# Minibinder variants against a Micrococcales xylose isomerase-like TIM barrel domain-containing protein

Target sequence: MPFAAQHGVRLVLEPLHPIFAADRAVISTLGQALTMAEQFESSAVGVVVDTYHVWWDPRLRSQIHRAGMEKRIASYQVCDWTLPLAADPLLSRGHVGDGYVDFASITNWIAATRYRGDVEVEIFNAEVWDAPAEATLATMVERYRRHVAPHL

Starting minibinder: MRFKFKVVISRSPDPYIEAFEKLGVKVKVVEDGDDTLLIFEFDEINKEFRKVVVKFMKEGKVKRLTLIASR

Here is the predicted structure of the unmutated complex.
């Protein structure tokens, strides 16, 4: 499994954007992650929905619904893409609202599944961003409130 | 709406724990191999909170910062 995180005693599968396929990922879609997770009880194996990794998937809506049917969504993570792309894909994680990810639709689909867990917004290293760190923290909260919170 | 910052660092957080606690921020410390994970809870981001977090990020060798939002 190319990426899994332990959440207490539960394993969590995270599909990764195909741009990482050469180095890190053998699971690139939520559907692939669910096919693997569904071989086990939901309490034992869940999945991550990270907009950075899966926003491109034309089947995402149906796969979010599928994940919700057995409460398999362990984590909802939101991030956008900066344009133009950085040479290092990790540096292309942008503030929510800077790119083309449709947070309104995806978040509405998440909310429809009875997912009531936390939402995560991830920053790697503040020194690699162009903005001062204090502005970055404020922007993270403001963009979450603007683009994600209204749809939950 | 409740917010947490989850911070992964490679240095001791001890110099900064007292500053966060003086701000009324509940802080949990978890060791994860060579890394230390700090979890801070807050209802709002104010000027004093930002000052401590920014100083901590510059001096504590922060590897990852995650904002966690709860309903």
């Amino acid at each position: 499994m190319p990426f899994a995180a332990q959440h207490g005693v539960r394993l969590v599968l995270e599909p990764l954007h195909p741009i990482f396929a050469a180095d890190r990922a053998v699971i690139s879609t939520l559907g692939q992650a669910l096919t693997m997770a569904e071989q086990f009880e939901s309490s034992a194996v869940g999945v991550v929905v990270d907009t950075y990794h899966v926003w491109w998937d034309p089947r995402l809506r149906s796969q979010i619904h599928r994940a919700g049917m057995e409460k398999r969504i362990a984590s909802y993570q939101v991030c956008d893409w900066t344009l133009p792309l950085a040479a290092d894909p990790l540096l292309s994680r942008g503030h929510v609202g800077d790119g083309y990810v449709d947070f309104a639709s995806i978040t509405n689909w998440i909310a429809a599944t009875r997912y009531r867990g936390d939402v995560e917004v991830e920053i790697f290293n503040a020194e690699v961003w162009d903005a001062p760190a204090e502005a970055t923290l404020a922007t993270m909260v403001e963009r979450y409130r603007r683009h994600v919170a209204p749809h939950l | 709406m409740r917010f947490k910052f989850k911070v992964v660092i490679s240095r001791s957080p001890d110099p900064y724990i007292e500053a966060f606690e003086k701000l009324g921020v509940k802080v949990k410390v978890v060791e994860d191999g060579d890394d230390t994970l700090l979890i801070f809870e807050f209802d709002e981001i104010n000027k004093e909170f930002r000052k401590v977090v920014v100083k901590f990020m510059k001096e504590g060798k922060v590897k990852r910062l995650t904002l966690i939002a709860s309903r």

All structures and binding effects described here were predicted by computation, and none was measured.

## Strand 4 and nearby residues

L67->M was predicted to leave the binder about as potent as before. In the binder's strand 4, L67 made a backbone hydrogen bond with the target's V121 and rested its side chain against V121, M140 and V141. Methionine kept all of this and also reached the target's Y144. The site appeared to accept another flexible, nonpolar side chain without rewarding the extra reach, so the starting sequence remained the working design.

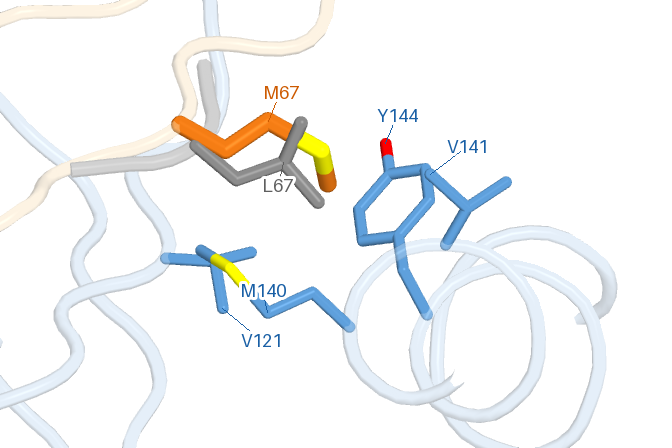
L67->M beside target V121, M140, V141 and Y144, with the old side chain in gray, the new one in orange and target residues in blue. Here and below, any dashes link polar atoms that lie close in one sampled model; the text counts only contacts that most of the models share.

In a word, the prediction for D43->W/A69->V/S70->Y was worse. Binder D43 had grazed the target's R145, A69 had paired with the backbone of V119 while lying against Y144, and S70 had hydrogen-bonded to D118. The variant could not be placed reliably on the target and was dropped. Each substitution added bulk, which may have crowded the interface, but their effects could not be separated.

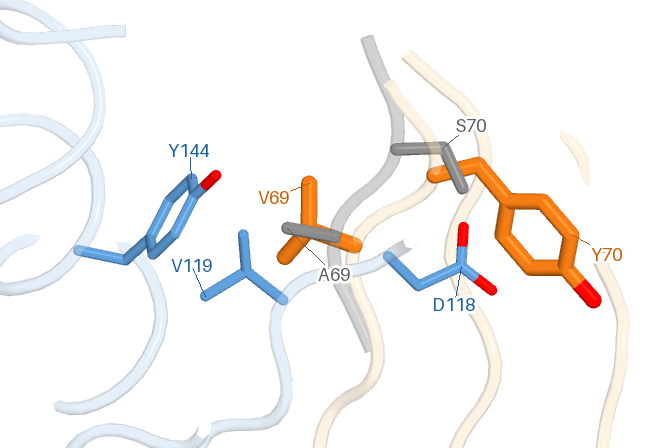
A69->V and S70->Y with target D118, V119 and Y144.

The computed outcome of M57->T/L67->K/R71->Q was a greatly destabilized complex, with no dependable binding arrangement. Binder M57 had made no consistent target contact, while R71 had lain against the target's R116 and L152. Lysine at 67 brought a charge to a site lined by the target's nonpolar V121, M140 and V141. That was a plausible cause, though the other substitutions may have contributed.

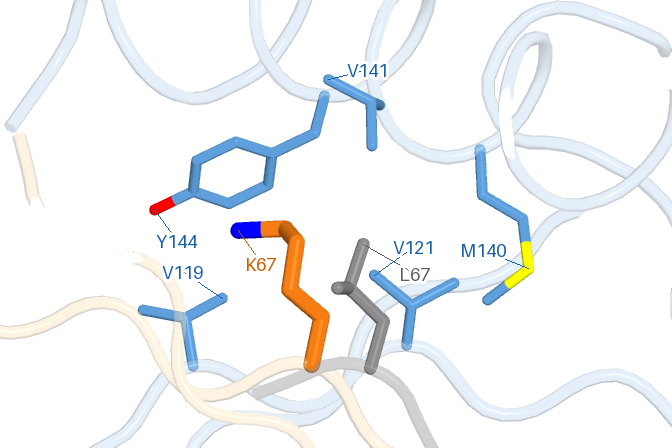
L67->K with target V119, V121, M140, V141 and Y144.

With F3->L/L67->I/R71->Y, the complex was expected to form less readily, and its geometry was again uncertain. The binder's F3, in strand 1, had covered the target's V141, Y144 and R145, and leucine offered a smaller surface for that job. Isoleucine moved the branch of residue 67 closer to the backbone, and tyrosine removed the charge at 71. No single substitution could be blamed.

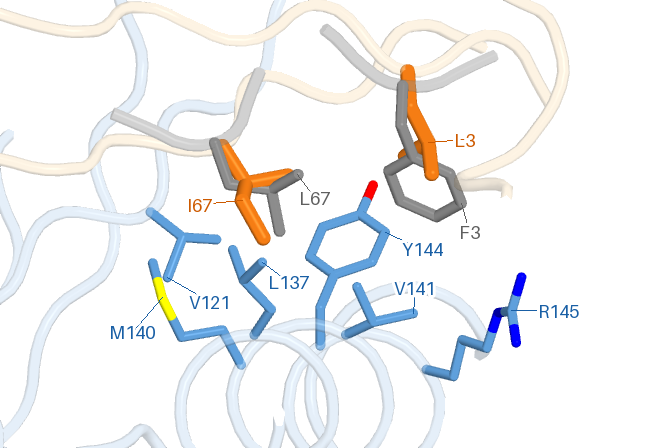
L67->I and F3->L with target V121, L137, M140, V141, Y144 and R145.

When the binder took on L67->R alone, its predicted engagement with the target was severely impaired, and no trustworthy model of the complex emerged. Burying a charged group among the target's V121, M140 and V141 would cost it its contact with water. That reading fitted both the lysine variant and the tolerance for methionine. The working design kept L67.

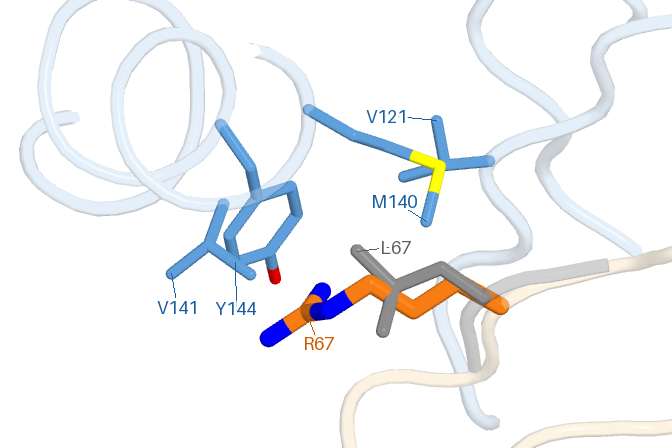
L67->R with target V121, M140, V141 and Y144.

## Opposite the target's helical face

M1->E/E44->D/I45->L rendered the binder more potent in the prediction. At the binder's N terminus, M1 had leaned on the target's Y144, whereas E1 formed a salt bridge with R145. Loop residue 44 had no consistent contact before or after. L45 kept the contact I45 had made with the target's L137 but not that with V141, and binder V53 eased away from L137. The new charge pair was an appealing explanation, but it was never tested alone. All three substitutions entered the working design.

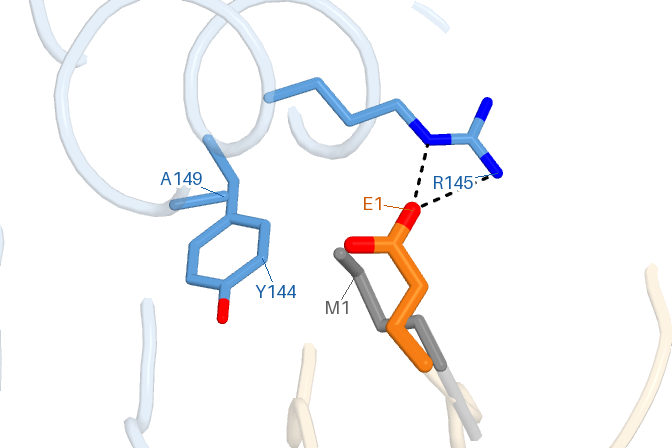
M1->E with target Y144, R145 and A149.

F5->A could be summed up as much better, by prediction, and it was carried forward. The binder's F5, in strand 1, had touched the target's L137, while alanine made no lasting contact. Binder F40 now met L137, and R71 gained a hydrogen bond to the backbone of target Y115. Removing the large ring may have let the surrounding side chains settle more comfortably against the target.

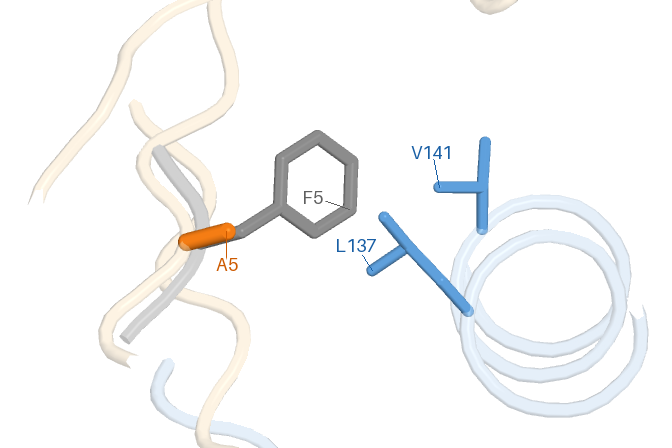
F5->A with target L137 and V141.

The modelled outcome of A69->N was a strongly destabilized complex. Asparagine kept alanine's backbone bond to the target's V119 and its contact with Y144, and even added a hydrogen bond to Y144. The contacts therefore did not explain the loss. A larger, polar side chain may have cost more in crowding and lost hydration than the new bond repaid.

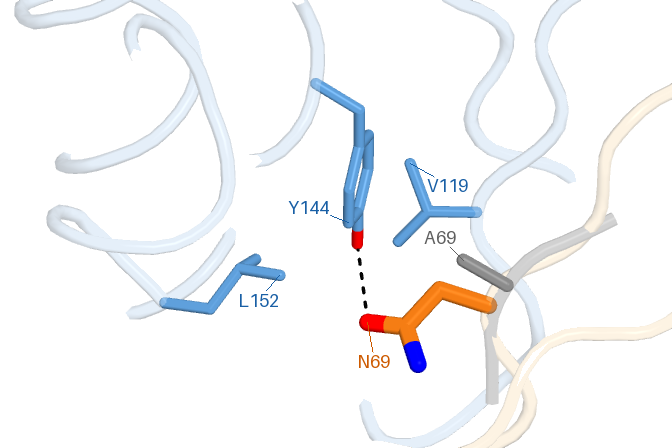
A69->N with target V119, Y144 and L152.

After F42->K, the complex was predicted to form far less readily. From the binder's strand 3, F42 had pressed against the target's L137 and V141, and lysine held neither. Binder F40 also lost L137, while F3 and the D43 backbone lost R145. New contacts, including a salt bridge from binder K6 to target E120, did not compensate. The aromatic ring seemed to anchor this nonpolar patch.

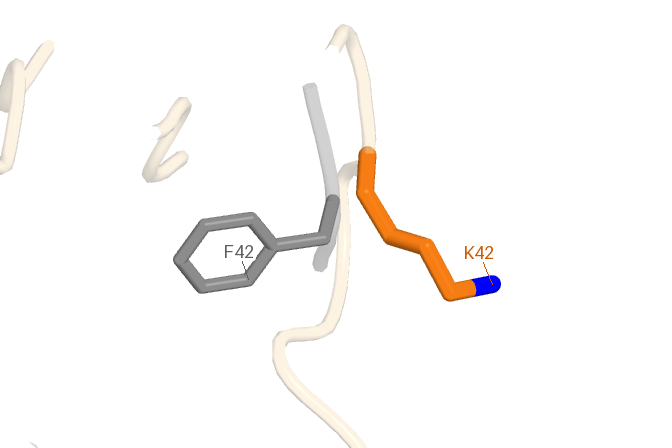
F42->K, with the old binder overlaid on the new pose and no target residue near enough to draw.

With V53->T, the binder's computed engagement was badly impaired. V53, in helix 2, had only brushed the target's E134 and L137, and threonine made no regular contact. The binder shifted, losing the contacts of E1, F3 and F40 with target R145, Y144 and L137, respectively, while binder E48 paired with R145 instead. Since the two side chains are similar in shape, the added hydroxyl may have disturbed the binder's own nonpolar packing.

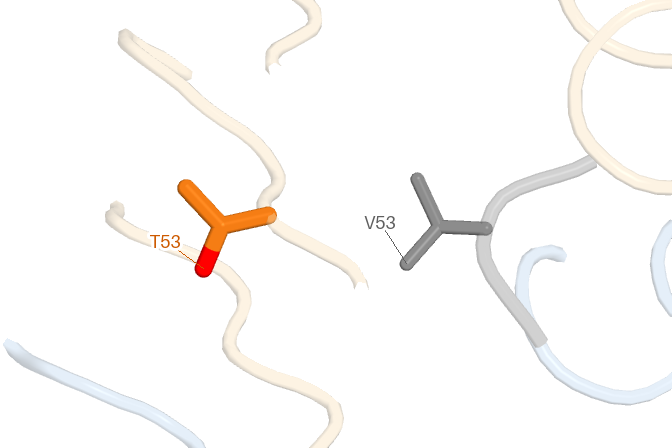
V53->T, with the old binder overlaid on the new pose and no target residue within drawing range.

## Along the paired strand

R64->P was predicted to make the binder less potent. In the working design, R64 of strand 4 lay against the target's F124. Proline gave up that contact and only skimmed target W129, which binder K63 now also touched. Proline lacks a backbone NH and restricts backbone angles, so it probably suited this strand poorly.

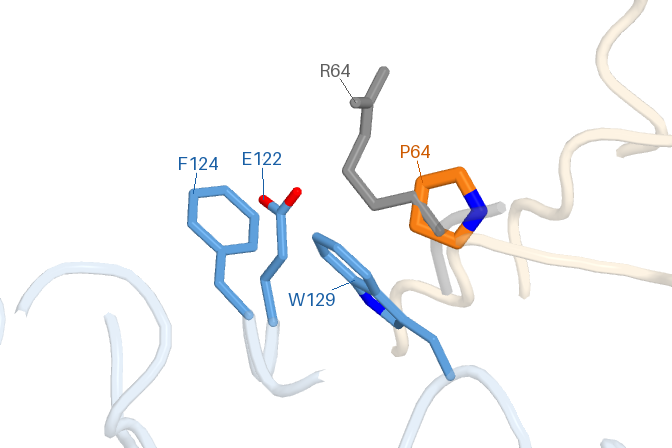
R64->P with target E122, F124 and W129.

The one-word prediction for T66->S was better, and serine joined the working design. Binder T66 had contacted the target's E120 and E122, whereas S66 touched only E122. Dropping a methyl group while keeping the hydroxyl may have eased the fit beside these acidic side chains, although the contacts alone showed no clear reason for the gain.

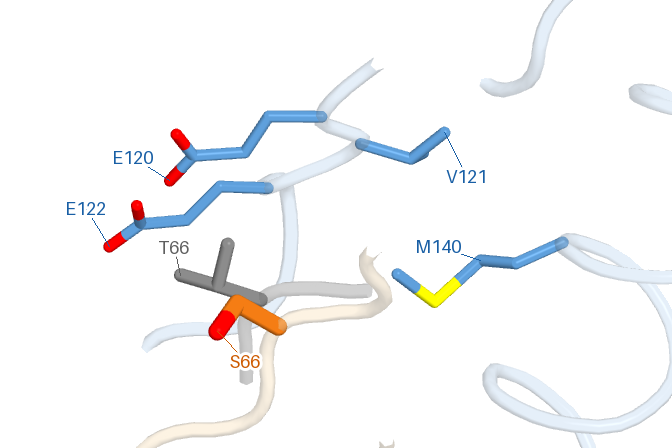
T66->S with target E120, V121, E122 and M140.

The predicted outcome of R71->K was an essentially unchanged complex. The binder's C-terminal arginine had hydrogen-bonded to the backbone of target Y115 and rested against R116 and L152. Lysine lost those contacts and, like arginine, sat near the positive charge of R116. The lost contacts apparently contributed little overall, and R71 stayed.

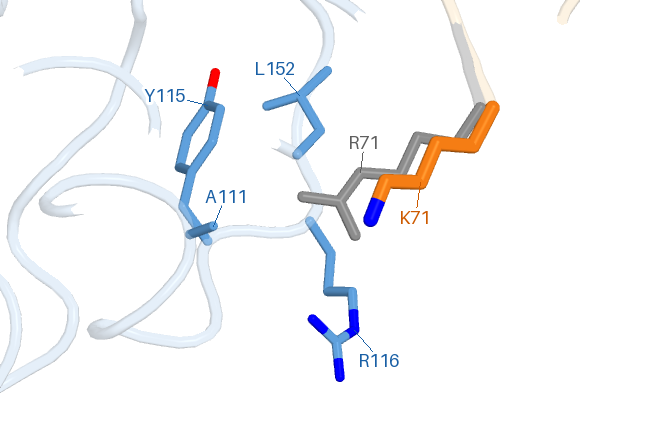
R71->K with target A111, Y115, R116 and L152.

With R11->K/L45->V/A69->I, the complex was expected to form much less readily. Binder position 11 was away from the interface in both forms. The shorter V45 kept the target's A138 but no longer reached L137, while I69 retained alanine's contacts and added side-chain contact with V119. Binder F3, D43 and M57 lost their holds on target Y144, R145 and L137, respectively. The disruption was widespread, and this variant alone could not show its source.

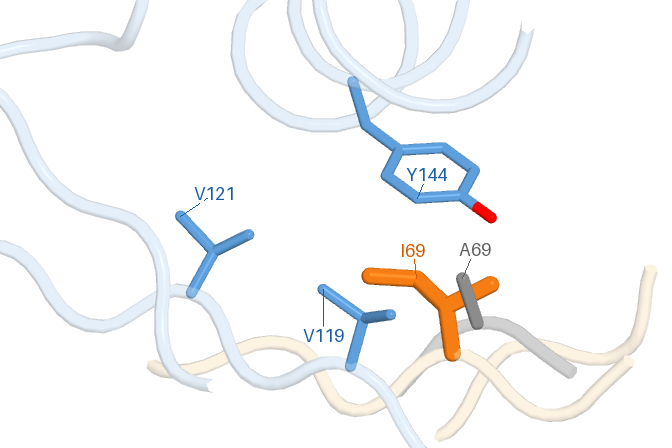
A69->I with target V119, V121 and Y144.

## Helices, loops and the strand beside them

Once the binder took on I17->V, its modelled engagement was greatly impaired. Neither side chain at this helix 1 position made sustained contact with the target, yet binder K63 lost its backbone hydrogen bond to target A126. The effect was presumably indirect, perhaps through looser packing within the binder that disturbed the start of strand 4.

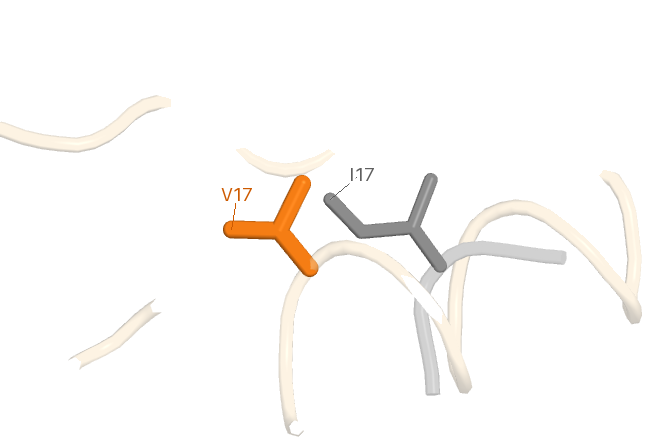
I17->V, with no target residue close enough to draw.

A69->I on its own rendered the binder less potent in the prediction. Isoleucine preserved the backbone bond to the target's V119 and the contact with Y144, and its side chain also met V119. Binder I68 gained target E120. These additions brought no benefit. Together with the asparagine and valine variants, this suggested that position 69 had little room for anything larger than alanine.

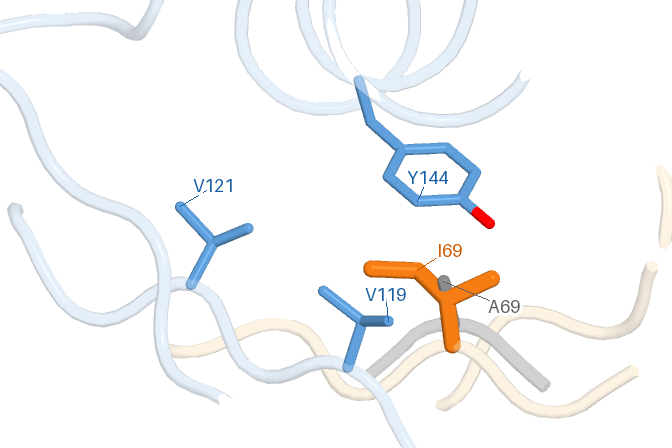
A69->I as a lone substitution, with target V119, V121 and Y144.

Put briefly, the prediction for P13->I/L45->V/A69->I was much worse. Binder loop position 13 stayed clear of the target, V45 lost leucine's contacts with target L137 and A138, and I69 kept those of alanine. Binder F3 lost target Y144 and R145, and F42 lost V141, although L65 gained a backbone bond to I123. Both variants combining V45 with I69 fared worse than I69 alone. This cast suspicion on shortening L45, but each also carried another substitution.

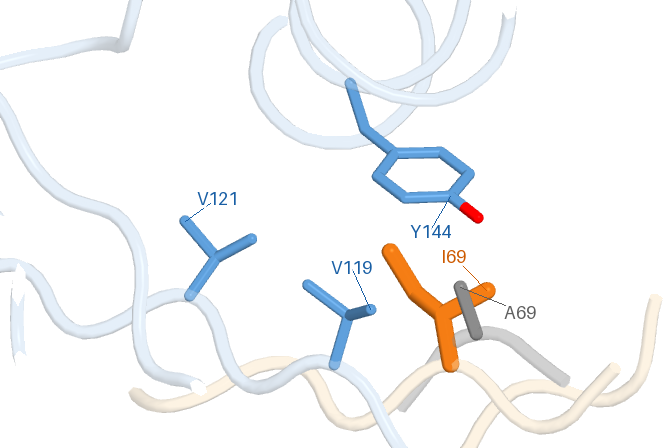
A69->I from the variant with P13->I and L45->V, beside target V119, V121 and Y144.

The computed outcome of L45->R/R50->G/L67->F was a far less stable complex. Arginine at 45 gave up the target's L137 and A138. Position 50 made only glancing contact before and after, but glycine may have weakened the binder's helix 2. F67 kept leucine's contacts and extended to the side chains of target V121 and Y144. The binder shifted, with F3 losing Y144 and R145 and D43 losing R145. Any of the substitutions could have contributed.

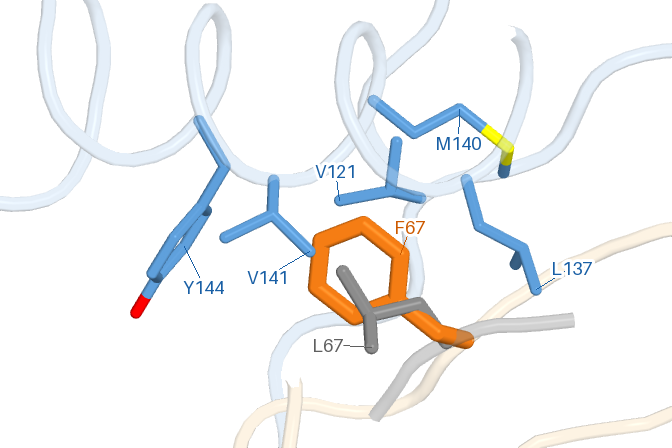
L67->F with target V121, L137, M140, V141 and Y144.

After V62->A, the complex was predicted to form far less readily. In the loop before the binder's strand 4, V62 had spanned the target's F124 and A133, and alanine reached only F124. The binder moved, bringing its Y16, A19 and F20 onto the target's helical face, while E1 lost R145 and F3 lost V141 and Y144. Valine's bulk seemed to help hold the binder in position.

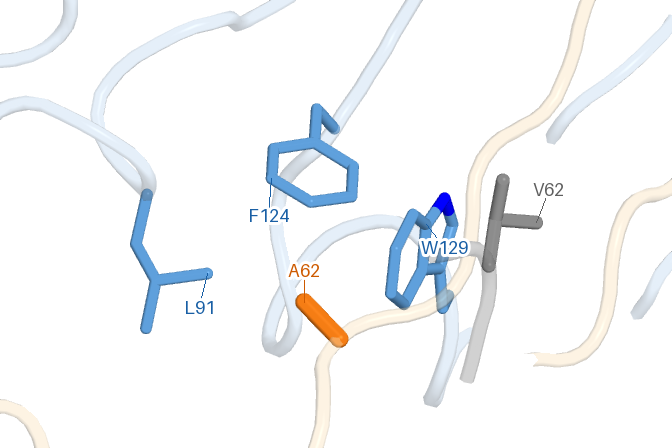
V62->A, with the old binder overlaid on the new pose, beside target L91, F124 and W129.

## What the target wants from a binder

The best design carried M1->E/F5->A/E44->D/I45->L/T66->S. It was predicted to bind far better than the starting design, with a confidently modelled interface.

Final minibinder: ERFKAKVVISRSPDPYIEAFEKLGVKVKVVEDGDDTLLIFEFDDLNKEFRKVVVKFMKEGKVKRLSLIASR

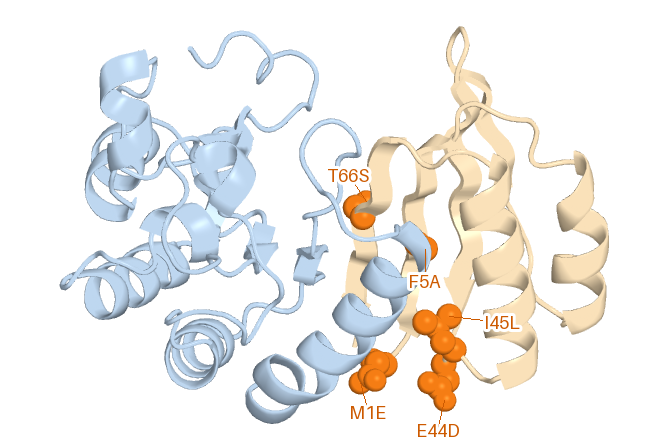
The whole final complex, with the target in pale blue, the binder in pale orange and side chains that differ from the start as orange spheres.

The predictions favored a binder strand paired with the target's backbone, with binder K63, L65, L67 and A69 bonded to target A126, F124, V121 and V119, respectively. Along that strand they favored leucine or methionine at 67, alanine at 69 and serine over threonine at 66. Binder S70 hydrogen-bonded to target D118, and either arginine or lysine served at 71.

Next to the strand, they favored nonpolar cover for the target's F124, A133, L137, M140, V141 and Y144, supplied by binder F3, F42, L45, M57, V62, L65 and L67. Position 5 did better with alanine than with phenylalanine. Acidic E1 and D44 both paired with target R145 in the final model, though their separate value was untested.

The predictions argued against positive charge at binder positions 42 and 67, larger side chains at 69, proline at 64 and trimming V62. They also favored keeping I17 and V53, where conservative substitutions were costly despite little or no direct contact with the target.